Designing a nanobody against DNA endonuclease V

The target is DNA endonuclease V from Kyanoviridae, possibly just one domain of it, and the binder is a 118-residue nanobody. The site spans a helical stretch (target D29 to T36), the following loop (target D37 to W44) and nearby residues such as target F72, I109, Q184 and F185. Every structure and binding effect here is computed, not measured.

Target sequence: MPLTLPILDTPINNNIIVQDDFMPDDYCDYLIHQMTDISSYFPWHWGEVLPQEHKDMPGVDITCPHVRNWQFSHVFWLYGNENSPYCHLIQPLINQINPDVLYRIKANIAPWEETQVTHGFHTDESYAGLTSVYYTNTNNGATVFRTVNEEGEYEYTEVESKRNRLVTFDNRIMHSGKTQNDAQFRVVLAINYFKHSVFFR

Starting binder: QVQLVEYGGGSVQAGGYLRLSCVASGSLYSFPSIGWYRQAPGKERELVASITFLDITNYADSVKGRFTISRDNAKNTVYLQMNSLKPEDTAVYYCAARGWGPGAYLYWGQGTQVTVSS

Structure prediction before any mutation:
């Protein structure tokens, strides 16, 4: 028999935790230098922001030929294992989060867009757990959360990108990225993990 | 399609100064990082200074405190201010921009000669 997870019956804000100044002051500069500086061989890989299945989701406008549907990414950690020789860069972040089980860490870098766009809504993982997004630079891009109210209507909450901010939420909350028009790049790390001391009811 | 052009090279006496400019044919928006390399005769090309899109800088030990890298996005230009020049700074100076993909492909300018006399 499949396990049935409890339905979350809490307000959106009770399910989303924001922690500013999460790491030591110079950590974001260190990461940006190591990941983007001309002296670094740190690899970025092209990928779609909106996989085919997301293109069918309500509220996503991906039919406009001028809407960017790509980003660069780097997977540090995958399926509980190191996936990159660069994991030493994110070990201090892992230590601060202190997960019980670590599933995936991925960096994403999104280029500037003149008109801000919210991409397709999704969940990162299909199993119970936590997702954190760590923002390395301040810009007017955001993580946008979508939940369903008691009337069956969609509700939206935004957490803007702010240098050295961590947002943590339940894996089952639908979310997306909103692009920025006030910075050349938006650089975030997505962390998927389990930690028994953090519960969203 | 990406062109980087260096300006400001030349000859100067030891203790003097020069300011190099690197003008990009497009927006600096396209590059996460830009830097200056140099190559002296018989030596390997080496990184001198670099700057990221967030103005995070890095310098070779041999130039720290003497050289300053900066950028002006409105002019699509990156500068290298070189003070207290030494004969050991004599080299061809190249502007380079970091691209994307595995291995961080670099786009290069043609170079400009800097000669520092004793």
């Amino acid at each position: 028999m499949p396990l049935t997870l409890p339905i979350l019956d809490t307000p959106i804000n009770n399910n989303i935790i924001v922690q500013d100044d999460f790491m030591p002051d110079d950590y974001c500069d260190y990461l940006i230098h190591q990941m983007t500086d001309i002296s670094s061989y740190f690899p970025w890989h092209w990928g779609e922001v909106l996989p085919q299945e997301h293109k069918d989701m309500p509220g996503v406008d991906i039919t406009c030929p001028h809407v960017r549907n790509w980003q660069f990414s780097h997977v540090f950690w995958l399926y509980g294992n190191e996936n990159s020789p660069y994991c030493h860069l994110i070990q201090p972040l892992i230590n601060q989060i202190n997960p019980d089980v670590l599933y995936r860490i991925k960096a994403n870098i999104a280029p500037w867009e003149e008109t801000q766009v919210t991409h397709g809504f999704h969940t990162d993982e299909s199993y119970a757990g936590l997702t954190s997004v760590y923002y390395t630079n301040t810009n007017n891009g955001a993580t946008v959360f979508r939940t369903v109210n008691e009337e069956g209507e969609y509700e939206y909450t935004e957490v803007e990108s702010k240098r050295n901010r961590l947002v943590t939420f339940d894996n089952r909350i639908m979310h997306s990225g909103k692009t920025q028009n006030d910075a050349q790049f938006r650089v975030v790390l997505a962390i998927n993990y389990f930690k028994h001391s953090v519960f969203f009811r | 399609q990406v062109q980087l052009v260096e300006y400001g090279g030349g000859s100067v006496q030891a203790g003097g100064y020069l300011r190099l400019s690197c003008v990009a044919s497009g927006s600096l928006y396209s590059f996460p990082s830009i830097g200056w390399y140099r190559q002296a005769p018989g030596k390997e090309r080496e990184l001198v200074a670099s700057i990221t899109f967030l103005d995070i800088t890095n310098y070779a030990d041999s130039v720290k405190g003497r050289f300053t890298i900066s950028r002006d996005n409105a002019k699509n230009t990156v500068y290298l201010q070189m003070n207290s020049l030494k004969p050991e700074d004599t080299a061809v100076y190249y502007c380079a921009a970091r691209g994307w993909g595995p291995g961080a492909y670099l786009y290069w300018g043609q170079g400009t000669q800097v000669t520092v006399s004793s």

Numbering is sequential along each chain and follows no antibody scheme. Residues belong to the binder unless marked as the target's. Each candidate is built on, and compared with, the working design, meaning the best so far.

1. Q: In CDR2, S50 hydrogen-bonds to target D37 and F53 lies against target I32, T36, Q184, F185 and V187. In CDR3, W100 meets target W44, F72, I109 and F185, while A104 grazes target S40. Would S50->T/F53->H/W100->F/A104->P outcompete the starting design? A: No, it is predicted to lose heavily, with no reliable placement on the target. Polar histidine may suit the greasy patch poorly, but the four swaps cannot be separated.

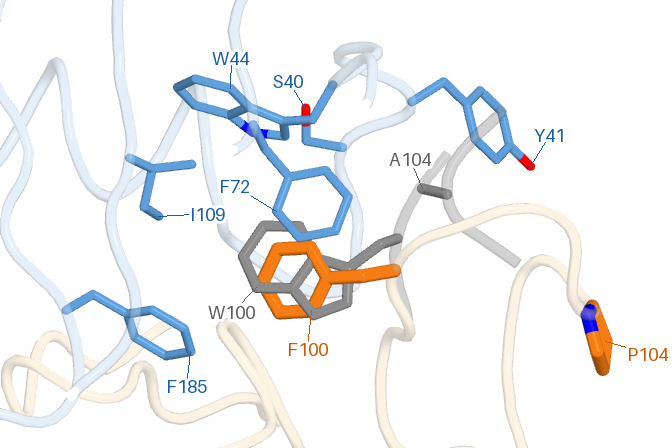
W100->F and A104->P are overlaid on the earlier pose near target S40, W44, F72 and F185, with old side chains gray, new ones orange and target residues blue. Throughout, dashed lines are the polar contacts of just the one model drawn; the description keeps to bonds found in a majority of the models.

2. Q: In CDR1, Y29 rests on target W112 and Q184, and F31 brushes target Q184 and F185. S50 bonds to target D37, and L54 touches target I32 and N137. Would Y29->L/F31->Y/S50->D/L54->V bind less well than the working design? A: Yes, far less well in the prediction, which finds no dependable pose. Placing aspartate beside target D37 could cause repulsion, though other swaps may contribute.

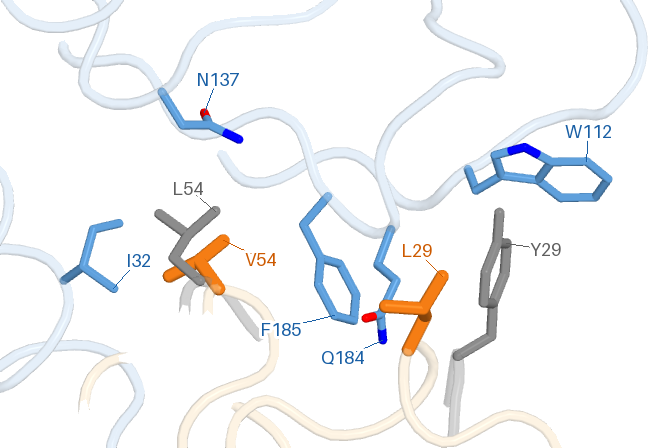
L54->V and Y29->L are overlaid on the earlier pose near target I32, W112, N137 and Q184.

3. Q: S33, in CDR1, hydrogen-bonds to target D37 and the target I38 backbone. F31 skims target F185, W100 sits in the aromatic patch around target W44, and P102 leans on target H45. What does F31->L/S33->K/W100->P/P102->G do to binding? A: It sharply weakens predicted binding and leaves the pose uncertain. Lysine may crowd the serine's space, and moving a proline could reshape CDR3.

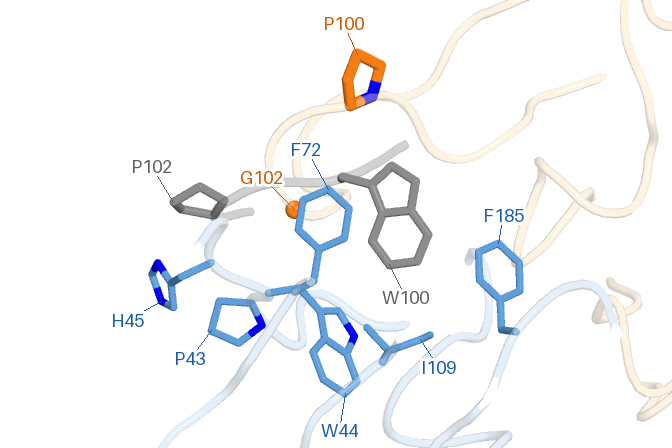
W100->P and P102->G are overlaid on the earlier pose near target W44, H45, F72 and I109.

4. Q: I56, in CDR2, lies against D29 and I32 of the target helix. Does I56->V make a better binder? A: No, a much worse one as modelled, with no trustworthy pose. Valine is only one carbon smaller. It may reach the helix less well, but the contacts hardly explain so large a loss.

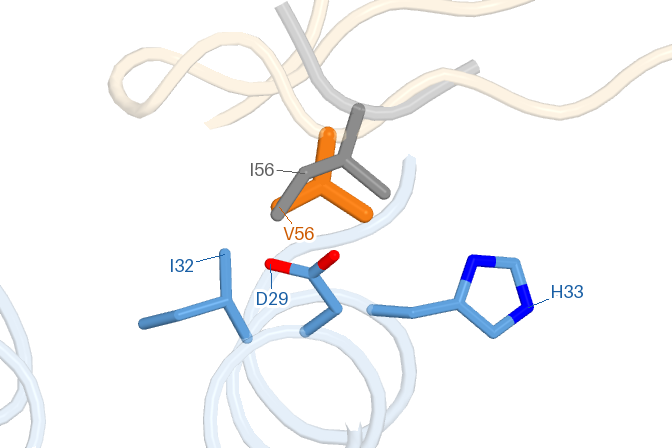
I56->V is shown beside target D29, I32 and H33.

5. Q: The L28 backbone bonds to target Q184, T52 touches target I32 and D37, and A96 grazes target I38. In CDR3, R98 hydrogen-bonds to the backbone of target M35, T36, D37 and F42. Is L28->V/T52->V/A96->F/R98->V worth pursuing? A: No, computed binding is far worse and no clear pose emerges. Valine cannot supply arginine's hydrogen bonds, making R98->V a likely but unproven cause.

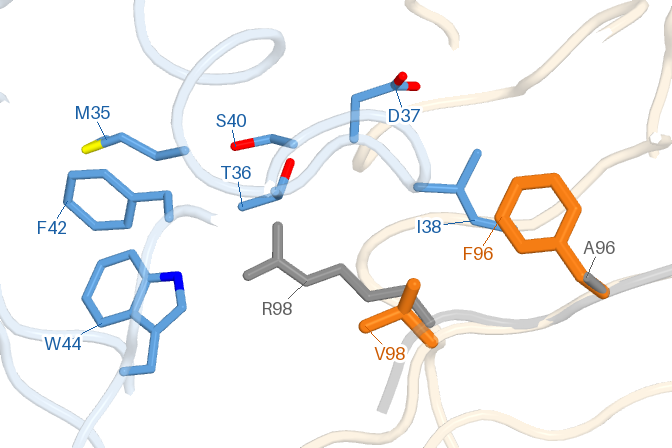
R98->V and A96->F are overlaid on the earlier pose near target M35, T36, D37, I38 and F42.

6. Q: Y29 and F31 lie near target Q184, while F53 and L54 share target I32. Is Y29->F/F31->L/F53->L/L54->I a gain-of-affinity change? A: No, predicted affinity falls steeply, and the binder has no settled position. All the new side chains are hydrophobic, which suggests that shape matters as well as greasiness.

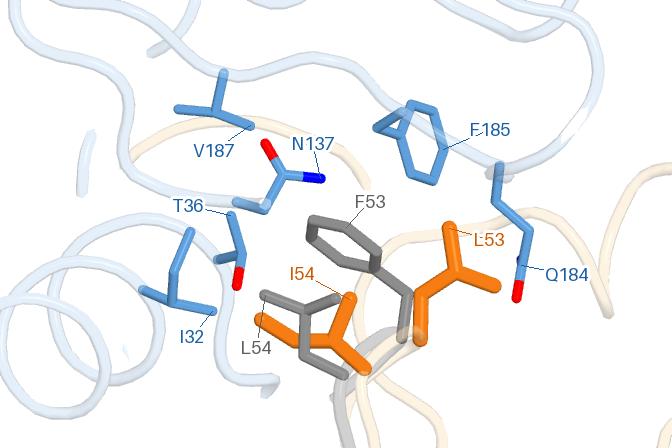
F53->L and L54->I are overlaid on the earlier pose near target I32, T36, N137 and F185.

7. Q: A104, in CDR3, makes only glancing contact with target S40. Would A104->M outcompete the working design? A: Yes, it is predicted to, and it becomes the working design. Methionine reaches target Y41. Elsewhere, I56 trades target D29 and I32 for target H33, and framework Y37 leaves target I38. A flexible nonpolar chain against a ring plausibly helps, although the wider shifts mean this contact need not be the cause.

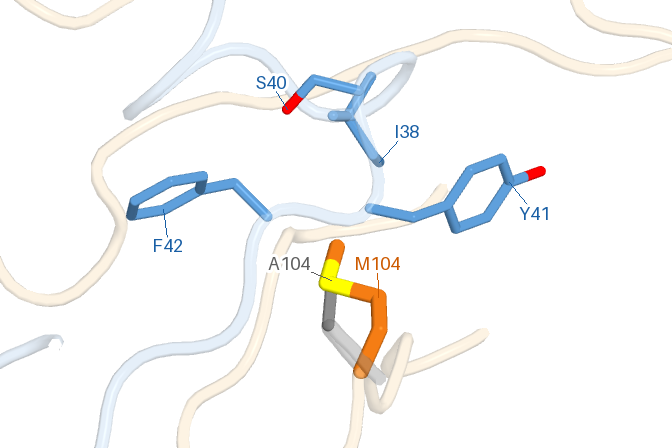
A104->M is shown beside target I38, S40, Y41 and F42.

8. Q: F31 sits at the interface margin, just brushing target Q184 and F185. Would F31->Y bind less well than the working design? A: Yes, predicted binding is much poorer, without a credible pose. Such light contacts do not explain this. Perhaps the ring supports CDR1 in a space unsuited to a hydroxyl.

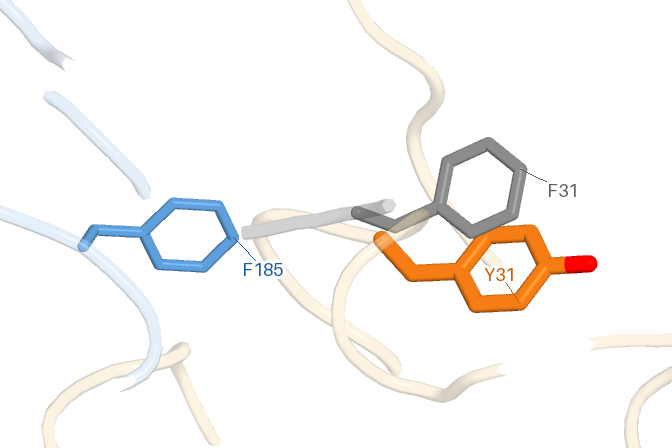
F31->Y is shown beside target F185.

9. Q: Y29 now rests on target Q184, P32 on target F185 and T52 on target D37, while G35 grazes target I38. What does Y29->Q/P32->F/G35->Q/T52->V do to binding? A: It greatly weakens modelled binding, and no convincing complex forms. Replacing proline and glycine with bulky residues could disturb CDR1 or crowd the target, though no swap is isolated.

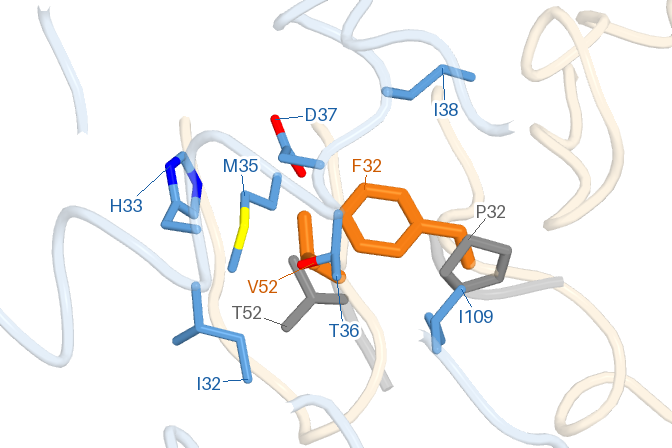
P32->F and T52->V are overlaid on the earlier pose near target I32, T36, D37 and I38.

10. Q: S33 and S50 both hydrogen-bond to target D37, while Y29 and F31 lie by target Q184. Does Y29->R/F31->Y/S33->D/S50->N make a better binder? A: No, it is predicted to be far worse, with its pose unresolved. Aspartate would confront target D37 with a like charge, but F31->Y, damaging alone, could be explanation enough.

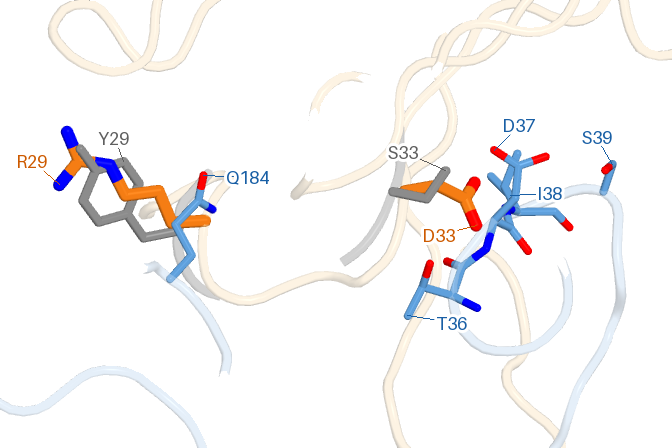
S33->D and Y29->R are overlaid on the earlier pose near target D37, I38 and Q184.

11. Q: W100 nestles among target W44, F72, I109 and F185. Is W100->Y worth pursuing? A: No, it is expected to bind far worse, and it cannot be placed with confidence. Tyrosine keeps an aromatic ring but may push its hydroxyl into nonpolar surroundings with no hydrogen-bond partner.

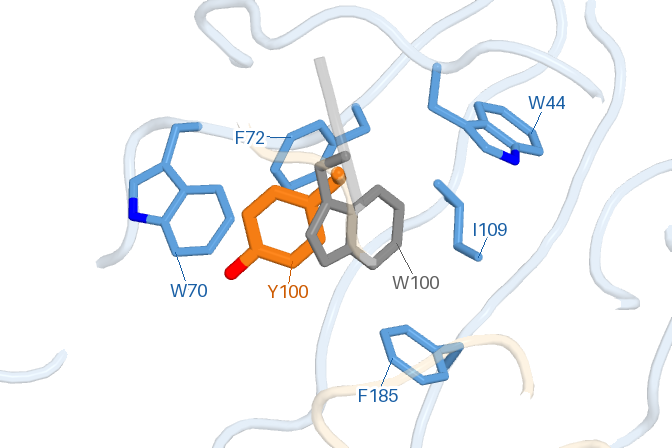
W100->Y is overlaid on the earlier pose among target W44, W70, F72, I109 and F185.

12. Q: Y29 contacts target Q184, S30 and F31 skim target F185, and F53 covers target I32, T36, Q184 and F185. Is Y29->E/S30->M/F31->H/F53->L a gain-of-affinity change? A: No, computed affinity drops sharply, leaving no reliable pose. Three aromatic side chains give way to smaller or more polar ones, so several losses may add up.

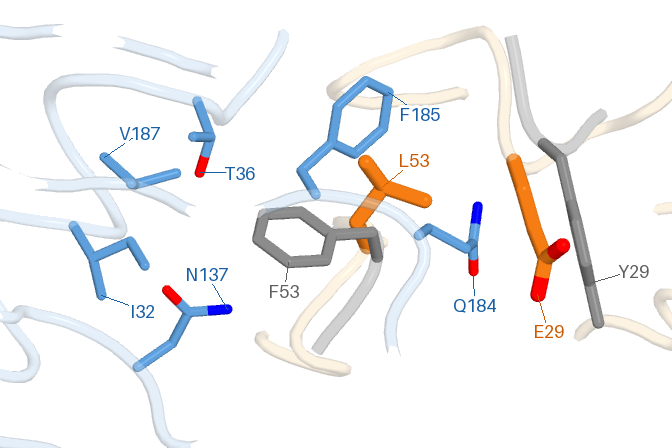
F53->L and Y29->E are overlaid on the earlier pose near target I32, T36, Q184 and F185.

13. Q: Y29, S30 and F31 border target Q184 and F185, and M104 lies on target Y41. Would Y29->D/S30->A/F31->H/M104->F outcompete the working design? A: No, it is predicted to fall far behind, with no stable placement. Added polarity may unsettle CDR1, or a rigid ring may fit poorly at 104; this candidate cannot tell us which.

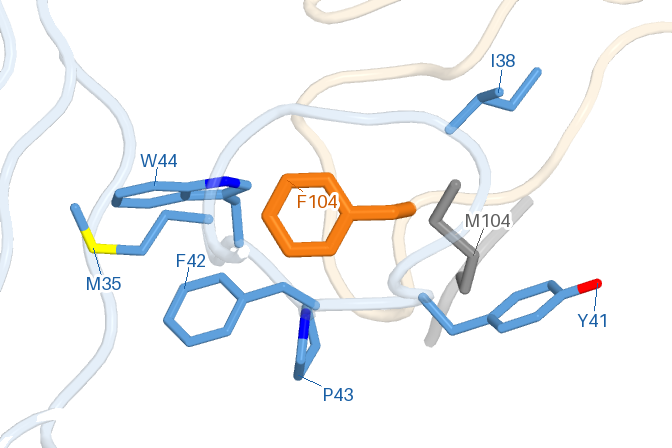
M104->F is overlaid on the earlier pose near target I38, Y41, F42 and P43.

14. Q: S33 fits against target D37 and I38, hydrogen-bonding to both. Would S33->T bind less well than the working design? A: Yes, much less well by prediction, and the pose becomes doubtful. Threonine retains the hydroxyl, so its extra methyl probably crowds the loop or misdirects the bonds. Tight space would also fit the results with lysine and aspartate.

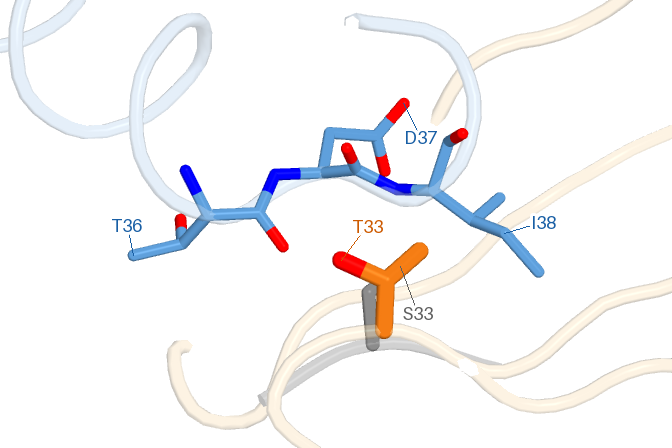
S33->T is overlaid on the earlier pose beside target T36, D37 and I38.

15. Q: W100 occupies the patch formed by target W44, F72, I109 and F185. What does W100->F do to binding? A: It strengthens predicted binding and joins M104 in the working design. Phenylalanine keeps the same partners, Y37 regains target I38, and I56 returns from target H33 to target D29 and I32. A compact ring without tyrosine's hydroxyl may seat more comfortably. Candidate 1 also carried this swap, so its loss probably came from the accompanying changes.

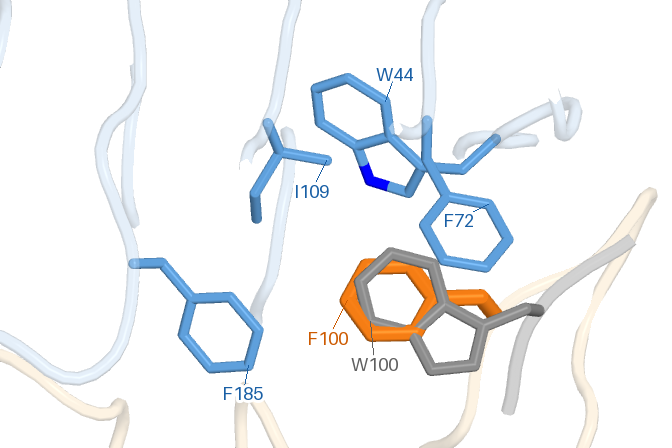
W100->F is shown among target W44, F72, I109 and F185.

16. Q: F53 spans target I32, T36, Q184, F185 and V187. Does F53->L make a better binder? A: No, the prediction is far worse and offers no firm pose. Leucine probably cannot cover this surface as a flat ring does. This swap could also account for candidates 6 and 12.

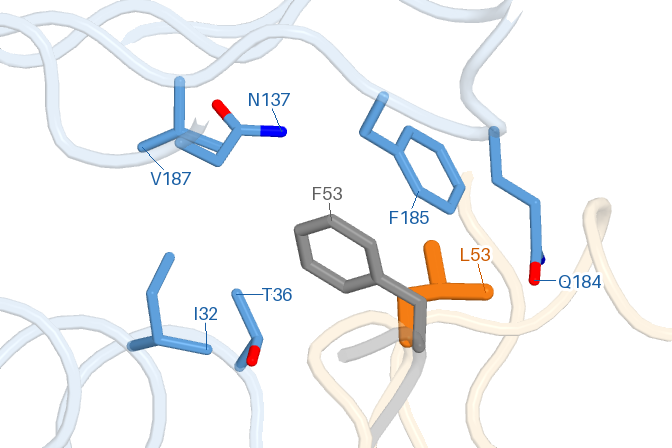
F53->L is overlaid on the earlier pose near target I32, T36, F185 and V187.

17. Q: S30, in CDR1, only skims target F185. Is S30->D worth pursuing? A: No, it is predicted to bind worse. Aspartate makes the same light contact, R98 gains a bond to the target M35 backbone, and framework L47 loses target I38. A charge beside a nonpolar ring may be unfavorable, but the contacts give no clear explanation.

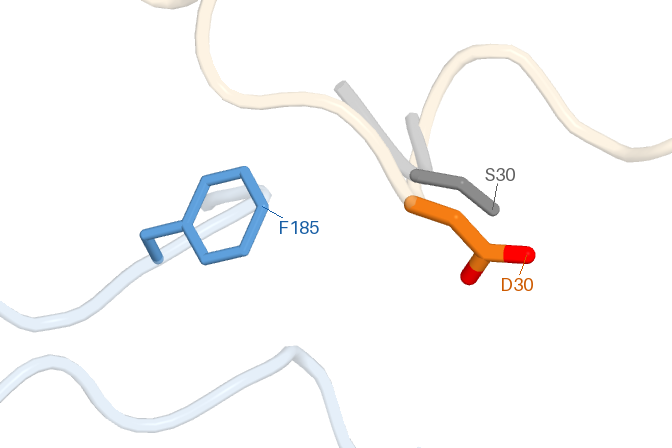
S30->D is shown beside target F185.

18. Q: I34 grazes target I38, L54 touches target I32 and N137, M104 rests on target Y41, and Y105 has no lasting target contact. Is I34->M/L54->A/M104->G/Y105->E a gain-of-affinity change? A: Yes, predicted affinity improves, and all four swaps are kept. A54 retains only target I32, G104 skims target S40, Y41 and F42, M34 still grazes target I38, and E105 stays clear. Y29 moves from target Q184 to target F72, and S30 meets target Q184 as L28 loses its bond there. S33 trades its bond to target D37 for one to the target T36 backbone. Smaller side chains may let the loops settle differently, but no single swap earns the credit.

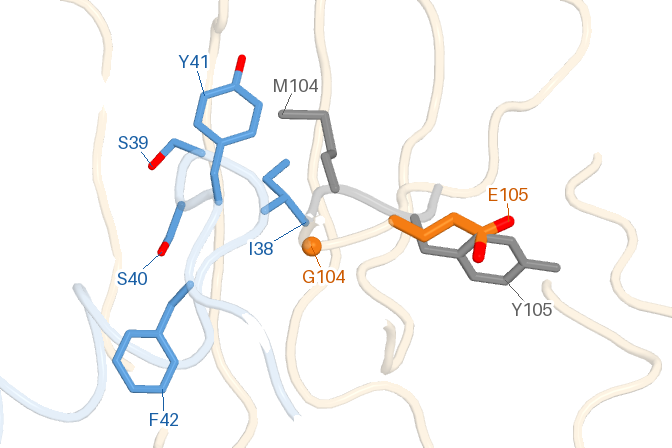
M104->G and Y105->E are shown with target I38, S39, S40, Y41 and F42.

Candidate 18 is the best design overall, with a confidently modelled interface and far better predicted binding than the start. It carries I34->M/L54->A/W100->F/A104->G/Y105->E.

Final binder: QVQLVEYGGGSVQAGGYLRLSCVASGSLYSFPSMGWYRQAPGKERELVASITFADITNYADSVKGRFTISRDNAKNTVYLQMNSLKPEDTAVYYCAARGFGPGGELYWGQGTQVTVSS

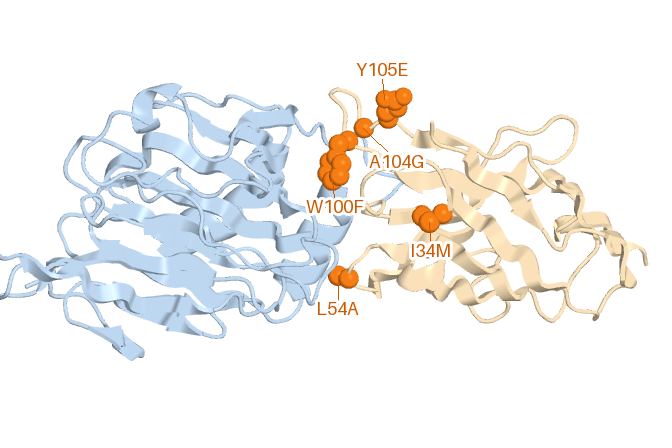
The final complex shows the target in pale blue, the binder in pale orange and side chains that differ from the start as orange spheres.

What does this target want? The predictions favor two nonpolar rings: F100 among target W44, F72, I109 and F185, and F53 across target I32, T36, F185 and V187. I56 covers the target helix, while Y37, L47 and L106 surround target I38.

Along the target loop, the models favor a small hydroxyl at S33 and retain hydrogen bonds from S50 to target D37, from R98 to the target backbone, and from G101 to the target W44 backbone. S50 and R98 were changed only alongside other swaps, so their importance is inferred. Positions 54 and 104 can be small, at least in the final combination, so the methionine contact with target Y41 appears dispensable.

The predictions argue against tyrosine at 31 or 100, threonine at 33, leucine at 53, valine at 56 and, less strongly, aspartate at 30. On this surface, even one added hydroxyl or one carbon more or less can cost much of the predicted binding.